Fitting an antibody Fv to sorbitol-6-phosphate 2-dehydrogenase

The starting design is an antibody Fv that lays its heavy-chain CDR3 against sorbitol-6-phosphate 2-dehydrogenase from Enterobacteriaceae. All structures and binding effects described here are computed, not measured.

The target sequence, possibly only part of the enzyme: MDQATKWLDLSGKVVIVTGGSMGLGEKMVENLHANGATVVYADLSPNQTFSQCDDITFIKCDVTDKKKLKT

The starting design: VH: EVKLVESGGGLVQPGGSRKLSCAASGFDFSSYNMAWVRQAPGKGPEWVAFIYYDGEQKYYADTVTGRFTISRENAKNTLYLEMSSLRSEDTAMYYCARTRRIRGFRVRVDYWGQGTSVTVSS VL: DVVMTQTPLSLPVSLGDQASISCRSSQSLSSSSLSNYVHWYLQKPGQSPKLLIYKNSKRASGVPDRFSGSGSGTDFTLKISRVEAEDLGVYFCSQSYYYPHTFGGGTKLEIK

Co-folded model of the target and the binder:
């Protein structure tokens, strides 16, 4: 096992991704999960393709012009 | 209630062709990777073909590569398997399978359809 | 391809007995993360298979707690603590780590 393979193994790690439903955030969720991470992603709406994956969990973050994010 | 209902099976002669269909309901079909899994009489199941939720990537067992084509129509919630150059060893119950991702492209079947029987006999 | 060998091929039991079904892989699944890729299915007579145990030890929704899965390395076991009539059928193990993913040949649980 080479060094790059070792550092790409995220088994046992929990990673939080904000803005994870679309675009770059979506790709981050997919890549982290594929490399072993348990991923919690926060967005306004879930990405439905993640509902079919083990160890990916959605948290809704209410983002408004005048409010702070609450969980 | 997830439902997967296969159709299109039957008796076919060696060298013949068949197209199987699977009507899906009770879940967001376009979000799930799907598969065909077959089971010969008295045998364990065997993965036949796998297709990504968006239809962009497909995977085939070596025993069927070049003869079978998996496809999907997400607008119709339908999965397909086109089979050609059929052989007696293709005789099996064919199941439409919804898969769940464990990690990457490693999956398990979480729901199996009712199955449709294909018998290849001269 | 990784071969999943099930024993016994047929397992006659009396109702209320404990039943134990073995599944051996031809390649090691020995790390704790690799055992997460062993699953068990039950095919009741005249029905299609249904998921019973996933990730080695987790029960699928609606599966009674009399079913348990365990194992590591090459050796995996499904146990039924007290067999009921509804448990009849053929049990299949599967692995989903090595490509292609493969199933065992089955163990038929039948009542004496």
């Amino acid at each position: 096992m080479d060094q790059a393979t070792k550092w790409l193994d995220l088994s046992g790690k929990v990673v939080i991704v904000t803005g994870g439903s679309m675009g770059l955030g979506e790709k981050m969720v997919e890549n982290l999960h594929a490399n072993g991470a348990t991923v919690v992603y926060a967005d306004l709406s879930p990405n439905q393709t993640f509902s079919q994956c083990d160890d990916i969990t959605f948290i809704k973050c209410d983002v408004t012009d005048k409010k702070k994010l609450k969980t | 209630e997830v439902k997967l209902v296969e159709s299109g099976g039957g008796l076919v002669q060696p060298g013949g062709s068949r197209k199987l269909s699977c009507a899906a309901s009770g879940f967001d079909f376009s979000s799930y990777n799907m598969a065909w899994v077959r089971q010969a009489p008295g045998k364990g199941p065997e993965w036949v073909a796998f297709i990504y939720y968006d239809g962009e990537q497909k995977y085939y067992a070596d025993t069927v590569t070049g003869r079978f084509t998996i496809s999907r129509e997400n607008a119709k919630n339908t999965l397909y398997l086109e089979m050609s150059s059929l052989r007696s060893e293709d005789t099996a119950m064919y199941y439409c399978a919804r898969t769940r991702r464990i990690r990457g492209f490693r999956v398990r079947v979480d729901y199996w359809g009712q199955g449709t029987s294909v018998t290849v006999s001269s | 391809d990784v071969v999943m060998t099930q024993t016994p091929l047929s397992l006659p039991v009396s109702l209320g007995d404990q039943a134990s079904i073995s599944c051996r892989s031809s390649q090691s699944l020995s790390s704790s993360s690799l055992s997460n890729y062993v699953h068990w299915y039950l095919q009741k007579p005249g029905q299609s298979p249904k998921l019973l145990i996933y990730k080695n030890s987790k029960r699928a929704s609606g599966v009674p707690d009399r079913f348990s899965g365990s194992g590591s390395g090459t050796d995996f076991t499904l146990k039924i603590s007290r067999v009921e009539a509804e448990d009849l059928g053929v049990y299949f193990c599967s692995q989903s780590y090595y490509y292609p993913h493969t199933f065992g040949g089955g163990t038929k649980l039948e009542i004496k």

Numbering runs sequentially along each chain. H: and L: mark the binder's heavy and light chains, and unprefixed residues are the target's. H:Ser31, H:Tyr32 and H:Tyr53 rest against the helical residues Gln48, Thr49 and Gln52. CDR-H3 follows Ser51 through Asp55 and reaches His33, Gly36 and Ala37, while H:Arg108 and L:Lys55 form salt bridges with Asp54. Each mutant is built on and compared with the template, the best design so far.

How do H:Tyr32→His, H:Arg100→Leu and L:Lys55→Asn fare together? Predicted binding is weaker, and the mutant cannot be placed reliably. In the template, H:Tyr32 touches Gln52, H:Arg100 pairs with Asp54, and L:Lys55 pairs with Asp54 and Asp55. Removing positive charge beside these aspartates is a plausible cause, though no single mutation can be blamed.

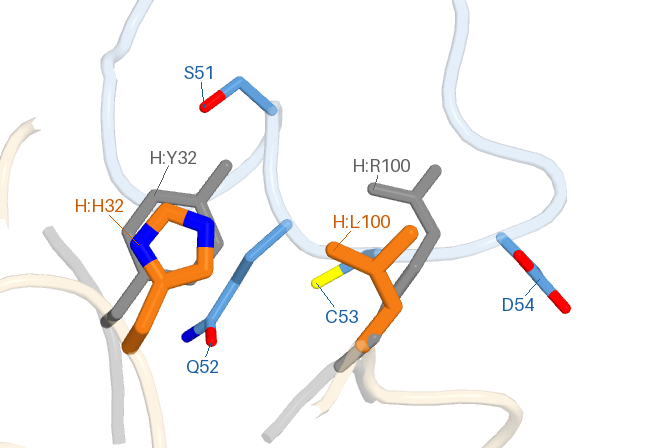
H:Arg100→Leu and H:Tyr32→His beside target Ser51 through Asp54, with old side chains gray, new ones orange and target residues blue. In every panel, a dashed line is a polar contact in that particular model; the discussion ignores those that don't recur across predictions.

What about H:Gln57→Lys, H:Arg101→Tyr and H:Ile102→Thr? This mutant underperforms in silico, with no dependable binding position. H:Gln57 has no lasting target contact, but the backbone of H:Arg101 hydrogen-bonds to Gln52 and Asp54, and that of H:Ile102 to His33. The new side chains may disturb this stretch of loop.

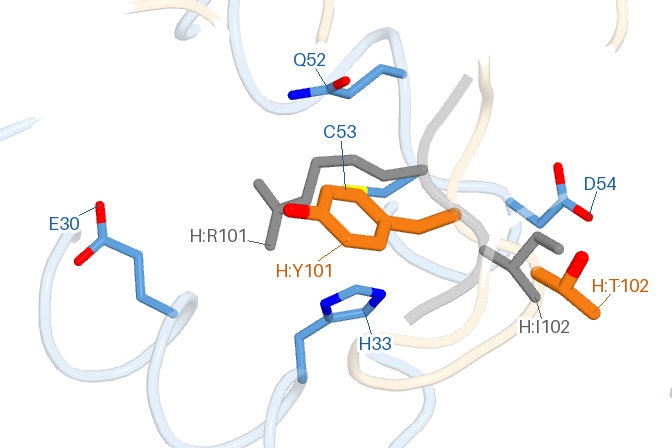
H:Arg101→Tyr and H:Ile102→Thr with target Glu30, His33 and Gln52 through Asp54.

What follows from H:Tyr32→Trp, L:Ser35→Ile and L:Tyr97→Ser? Predicted binding is much stronger, and this mutant becomes the template. Where tyrosine touches only Gln52, the broader tryptophan covers Ser51 too. H:Asn33 gains packing and a backbone hydrogen bond with Gln52, and H:Arg103 adds a hydrogen bond to His33. Neither light-chain position steadily contacts the target at this stage, making tryptophan the likeliest contributor, although its effect is not isolated.

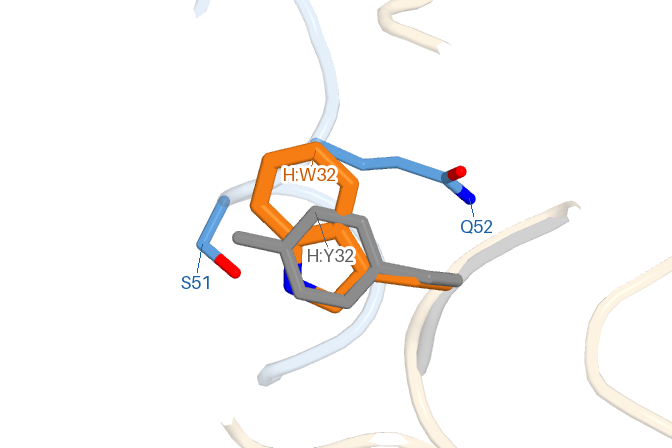
H:Tyr32→Trp beside target Ser51 and Gln52.

What does H:Arg103→Glu do? It underperforms badly in silico, leaving the binder's placement uncertain. The arginine hydrogen-bonds to the backbone of His33, Gly36 and Ala37 and forms a salt bridge with Asp55. Glutamate cannot donate those hydrogen bonds and probably repels the aspartate.

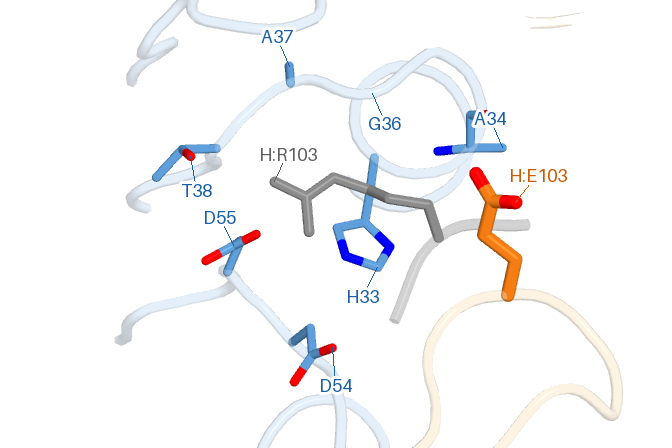
H:Arg103→Glu among target His33, Gly36, Ala37 and Asp55.

And the uncharged H:Arg103→Leu? Predicted binding is far weaker here too, again without a trustworthy complex. Leucine brings no repulsion, so the loss of arginine's hydrogen bonds and charge seems damaging enough in itself.

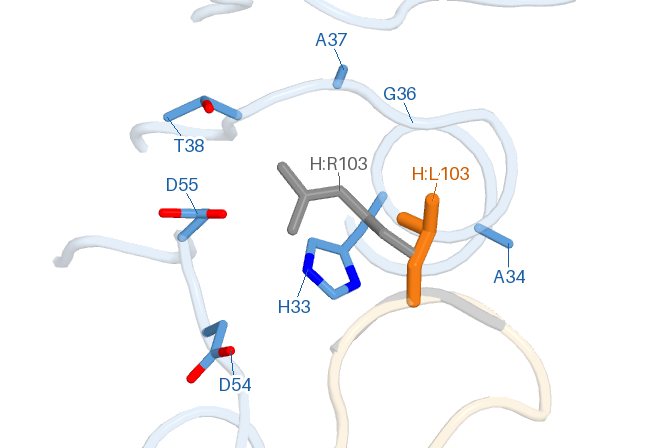
H:Arg103→Leu among target His33, Gly36, Ala37 and Asp55.

How does H:Ser31→Ile compare? The mutant underperforms in silico. Like serine, isoleucine lies against Gln48 and Thr49 and keeps the backbone hydrogen bond to Gln52, while H:Asn33 trades its packing against Gln52 for a hydrogen bond. These contacts explain little, though a bulky hydrophobe may suit this polar patch poorly.

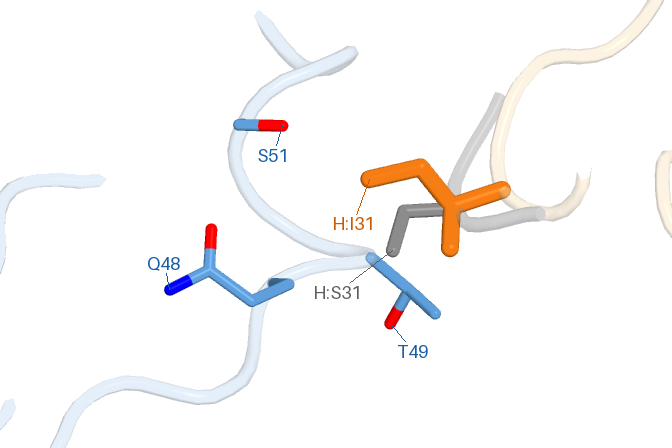
H:Ser31→Ile near target Gln48, Thr49 and Ser51.

What happens with H:Arg101→Ile? Predicted binding is stronger, and the mutation joins the template. The backbone hydrogen bonds to Gln52 and Asp54 remain. Arginine's packing in the template is limited to Cys53, whereas isoleucine also meets Gln52, although H:Asn33 stops resting on that glutamine. This arginine forms no salt bridge, and a compact β-branched residue may better support the extended backbone.

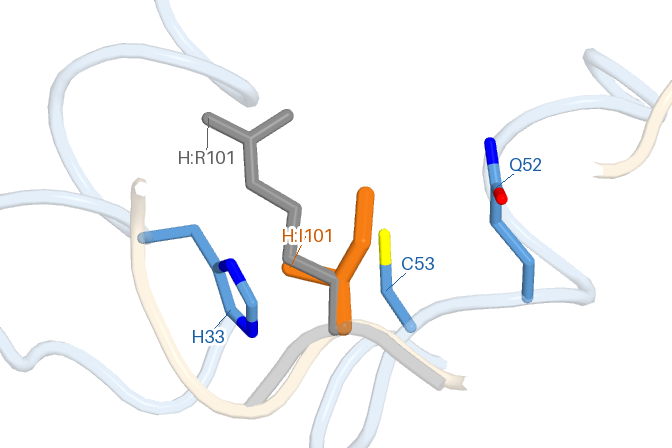
H:Arg101→Ile with target His33, Gln52 and Cys53.

What is the effect of H:Arg100→Trp? Predicted binding is much weaker. Tryptophan touches Gln52 and Cys53 and hydrogen-bonds to Asp54, but gives up arginine's salt bridge and its hydrogen bonds to the Ser51 and Cys53 backbone. H:Ser31 also loses Thr49, and H:Trp32 loses Ser51. Ring surface appears a poor substitute for that polar network.

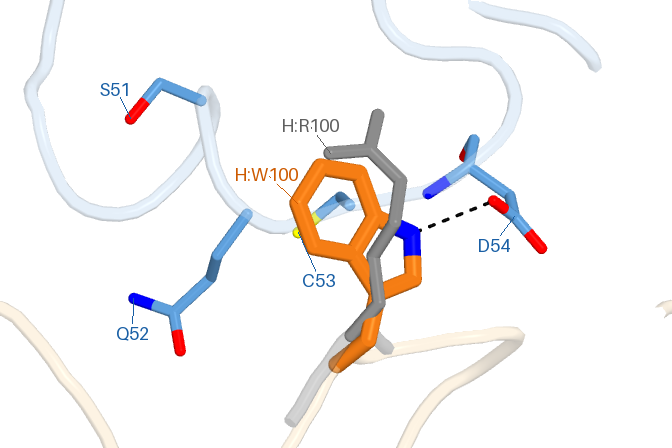
H:Arg100→Trp beside target Ser51 through Asp54.

Where does H:Ile101→Tyr lead? It underperforms by a wide margin in silico. The residue keeps its backbone hydrogen bonds and Cys53 contact, but leans on His33 instead of Gln52. H:Ile102 and H:Arg103 each lose a hydrogen bond to His33, and H:Arg103 no longer nestles against Asp55. The rigid ring seems to crowd its neighbors.

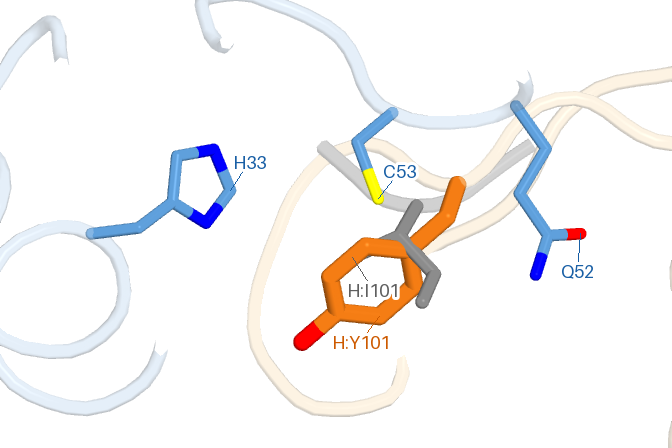
H:Ile101→Tyr with target His33, Gln52 and Cys53.

Does L:Leu34→Arg change anything? Predicted binding is essentially unchanged, and the template stays. Leucine rests against Ser11, which arginine only grazes, while L:Ser32 gains a hydrogen bond to Asp9. The loss and gain may cancel.

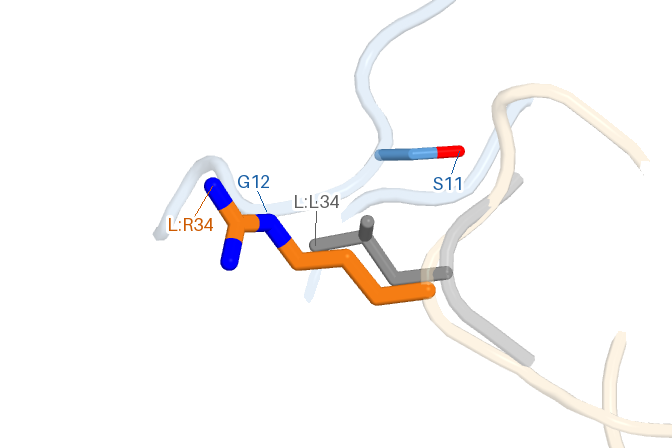
L:Leu34→Arg near target Ser11 and Gly12.

How do H:Tyr53→Leu, H:Ile101→Leu and L:Leu34→Phe combine? The result is far weaker predicted binding. H:Leu53 still touches Thr49, but H:Leu101 loses its packing against Gln52 and L:Phe34 leaves Ser11. H:Ser31 loses its hydrogen bond to Gln52. H:Arg100 still touches Asp54, but without its salt bridge or its hydrogen bond to Cys53. The loops apparently shift, though which mutation drives this is unclear.

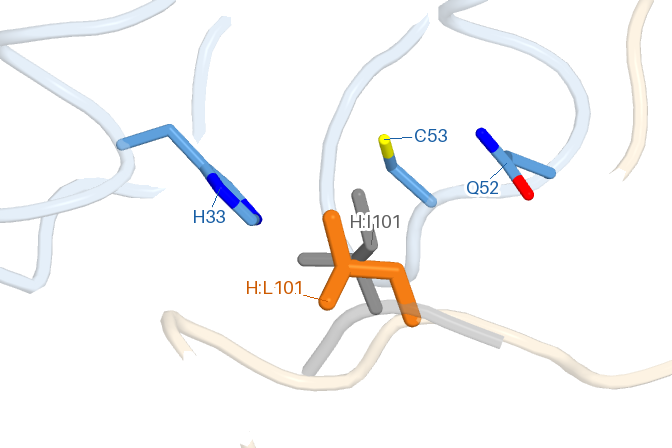
H:Ile101→Leu with target His33, Gln52 and Cys53.

What comes of L:Lys55→Arg? It outperforms the template in silico and is carried forward. Both residues form salt bridges with Asp54 and Asp55, so the contacts alone do not explain the gain. Arginine's broad guanidinium group may span the neighboring carboxylates with better geometry.

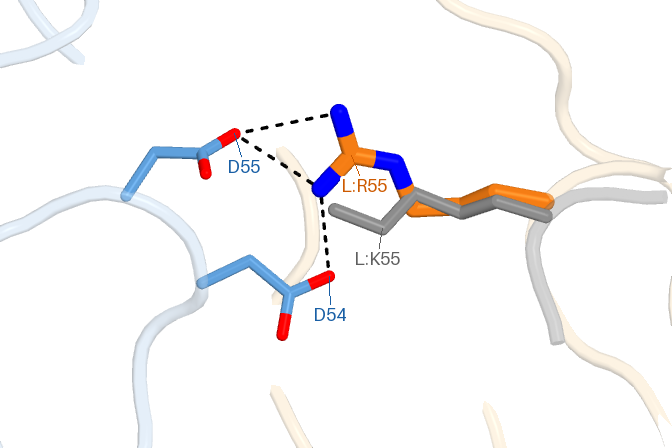
L:Lys55→Arg beside target Asp54 and Asp55.

What about H:Arg100→Gly with L:Ser33→Arg and L:Ser97→Arg? Predicted binding is much weaker, and the arrangement of the complex is in doubt. L:Ser33 only brushes Asp9 and Ser11, and L:Ser97 makes no lasting contact. Glycine removes the side chain holding Ser51, Cys53 and Asp54, making it the main suspect, and added charge elsewhere does not rescue the mutant.

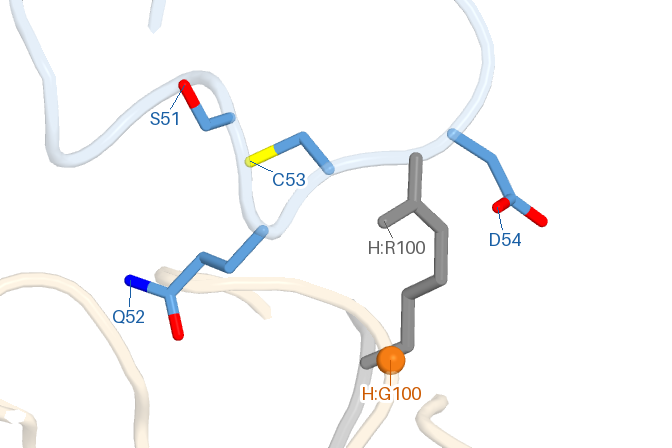
H:Arg100→Gly, laid onto the earlier design's pose, with target Ser51 through Asp54.

How does H:Ile102→Leu fare? It strongly underperforms in silico and yields no reliable placement. Isoleucine's hydrogen bond to His33 comes from its backbone, which leucine shares, so the contacts offer no explanation. Isoleucine's shape may help hold the loop's conformation.

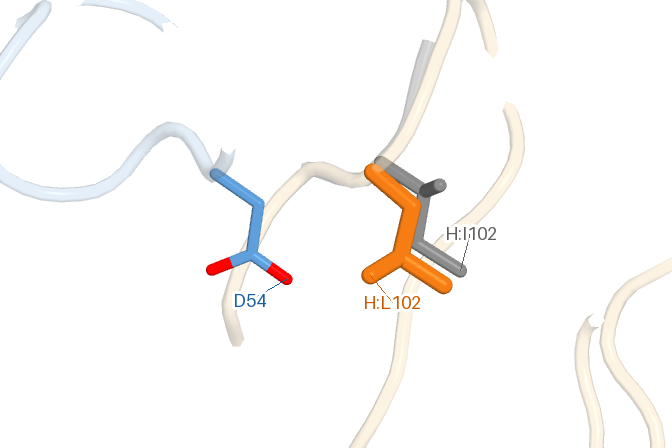
H:Ile102→Leu near target Asp54.

What results from H:Tyr53→His, H:Arg103→Tyr and L:Ile35→Phe? Predicted binding is far weaker. H:His53 keeps the Thr49 contact, and L:Phe35 touches Ser11, as L:Ile35 does in this template. H:Tyr103 lies against His33 and Gly36 but lacks arginine's hydrogen bonds and its salt bridge to Asp55. That is the probable cause, given the single mutants at this position.

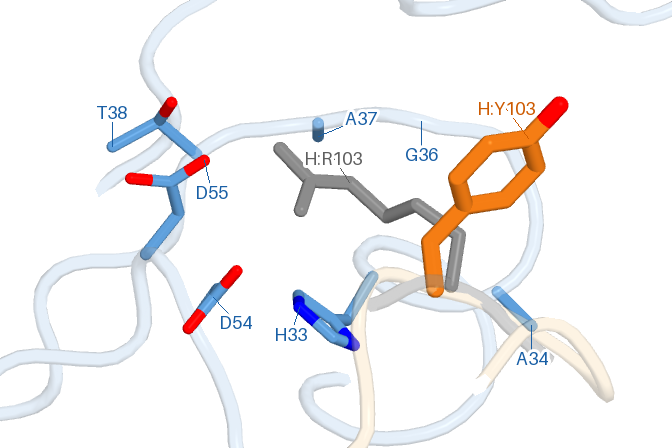
H:Arg103→Tyr among target His33, Gly36, Ala37 and Asp55.

The best design carries H:Tyr32→Trp, H:Arg101→Ile, L:Ser35→Ile, L:Lys55→Arg and L:Tyr97→Ser. Its predicted binding is much stronger than the starting design's, and its interface is modelled with confidence.

Its sequence: VH: EVKLVESGGGLVQPGGSRKLSCAASGFDFSSWNMAWVRQAPGKGPEWVAFIYYDGEQKYYADTVTGRFTISRENAKNTLYLEMSSLRSEDTAMYYCARTRIIRGFRVRVDYWGQGTSVTVSS VL: DVVMTQTPLSLPVSLGDQASISCRSSQSLSSSSLINYVHWYLQKPGQSPKLLIYRNSKRASGVPDRFSGSGSGTDFTLKISRVEAEDLGVYFCSQSSYYPHTFGGGTKLEIK

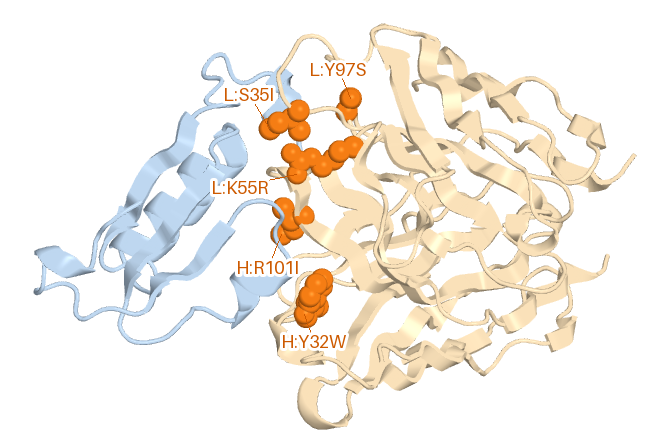
The final complex, with the target pale blue, the binder pale orange and side chains that differ from the start as orange spheres.

For this target, the predictions favor arginines around Asp54 and Asp55. H:Arg100 and H:Arg103 combine salt bridges with hydrogen bonds to the target's backbone, L:Arg55 does better than lysine, and H:Arg108, never varied, adds a salt bridge. They favor isoleucine at H:101 and H:102, where the binder's backbone makes the hydrogen bonds, a small serine at H:31, and probably tryptophan at H:32 over Ser51 and Gln52. L:34 accepts either leucine or arginine. They disfavor acidic, aliphatic or aromatic replacements for H:Arg103, tryptophan at H:100, tyrosine at H:101, and even the seemingly mild change to leucine at H:102.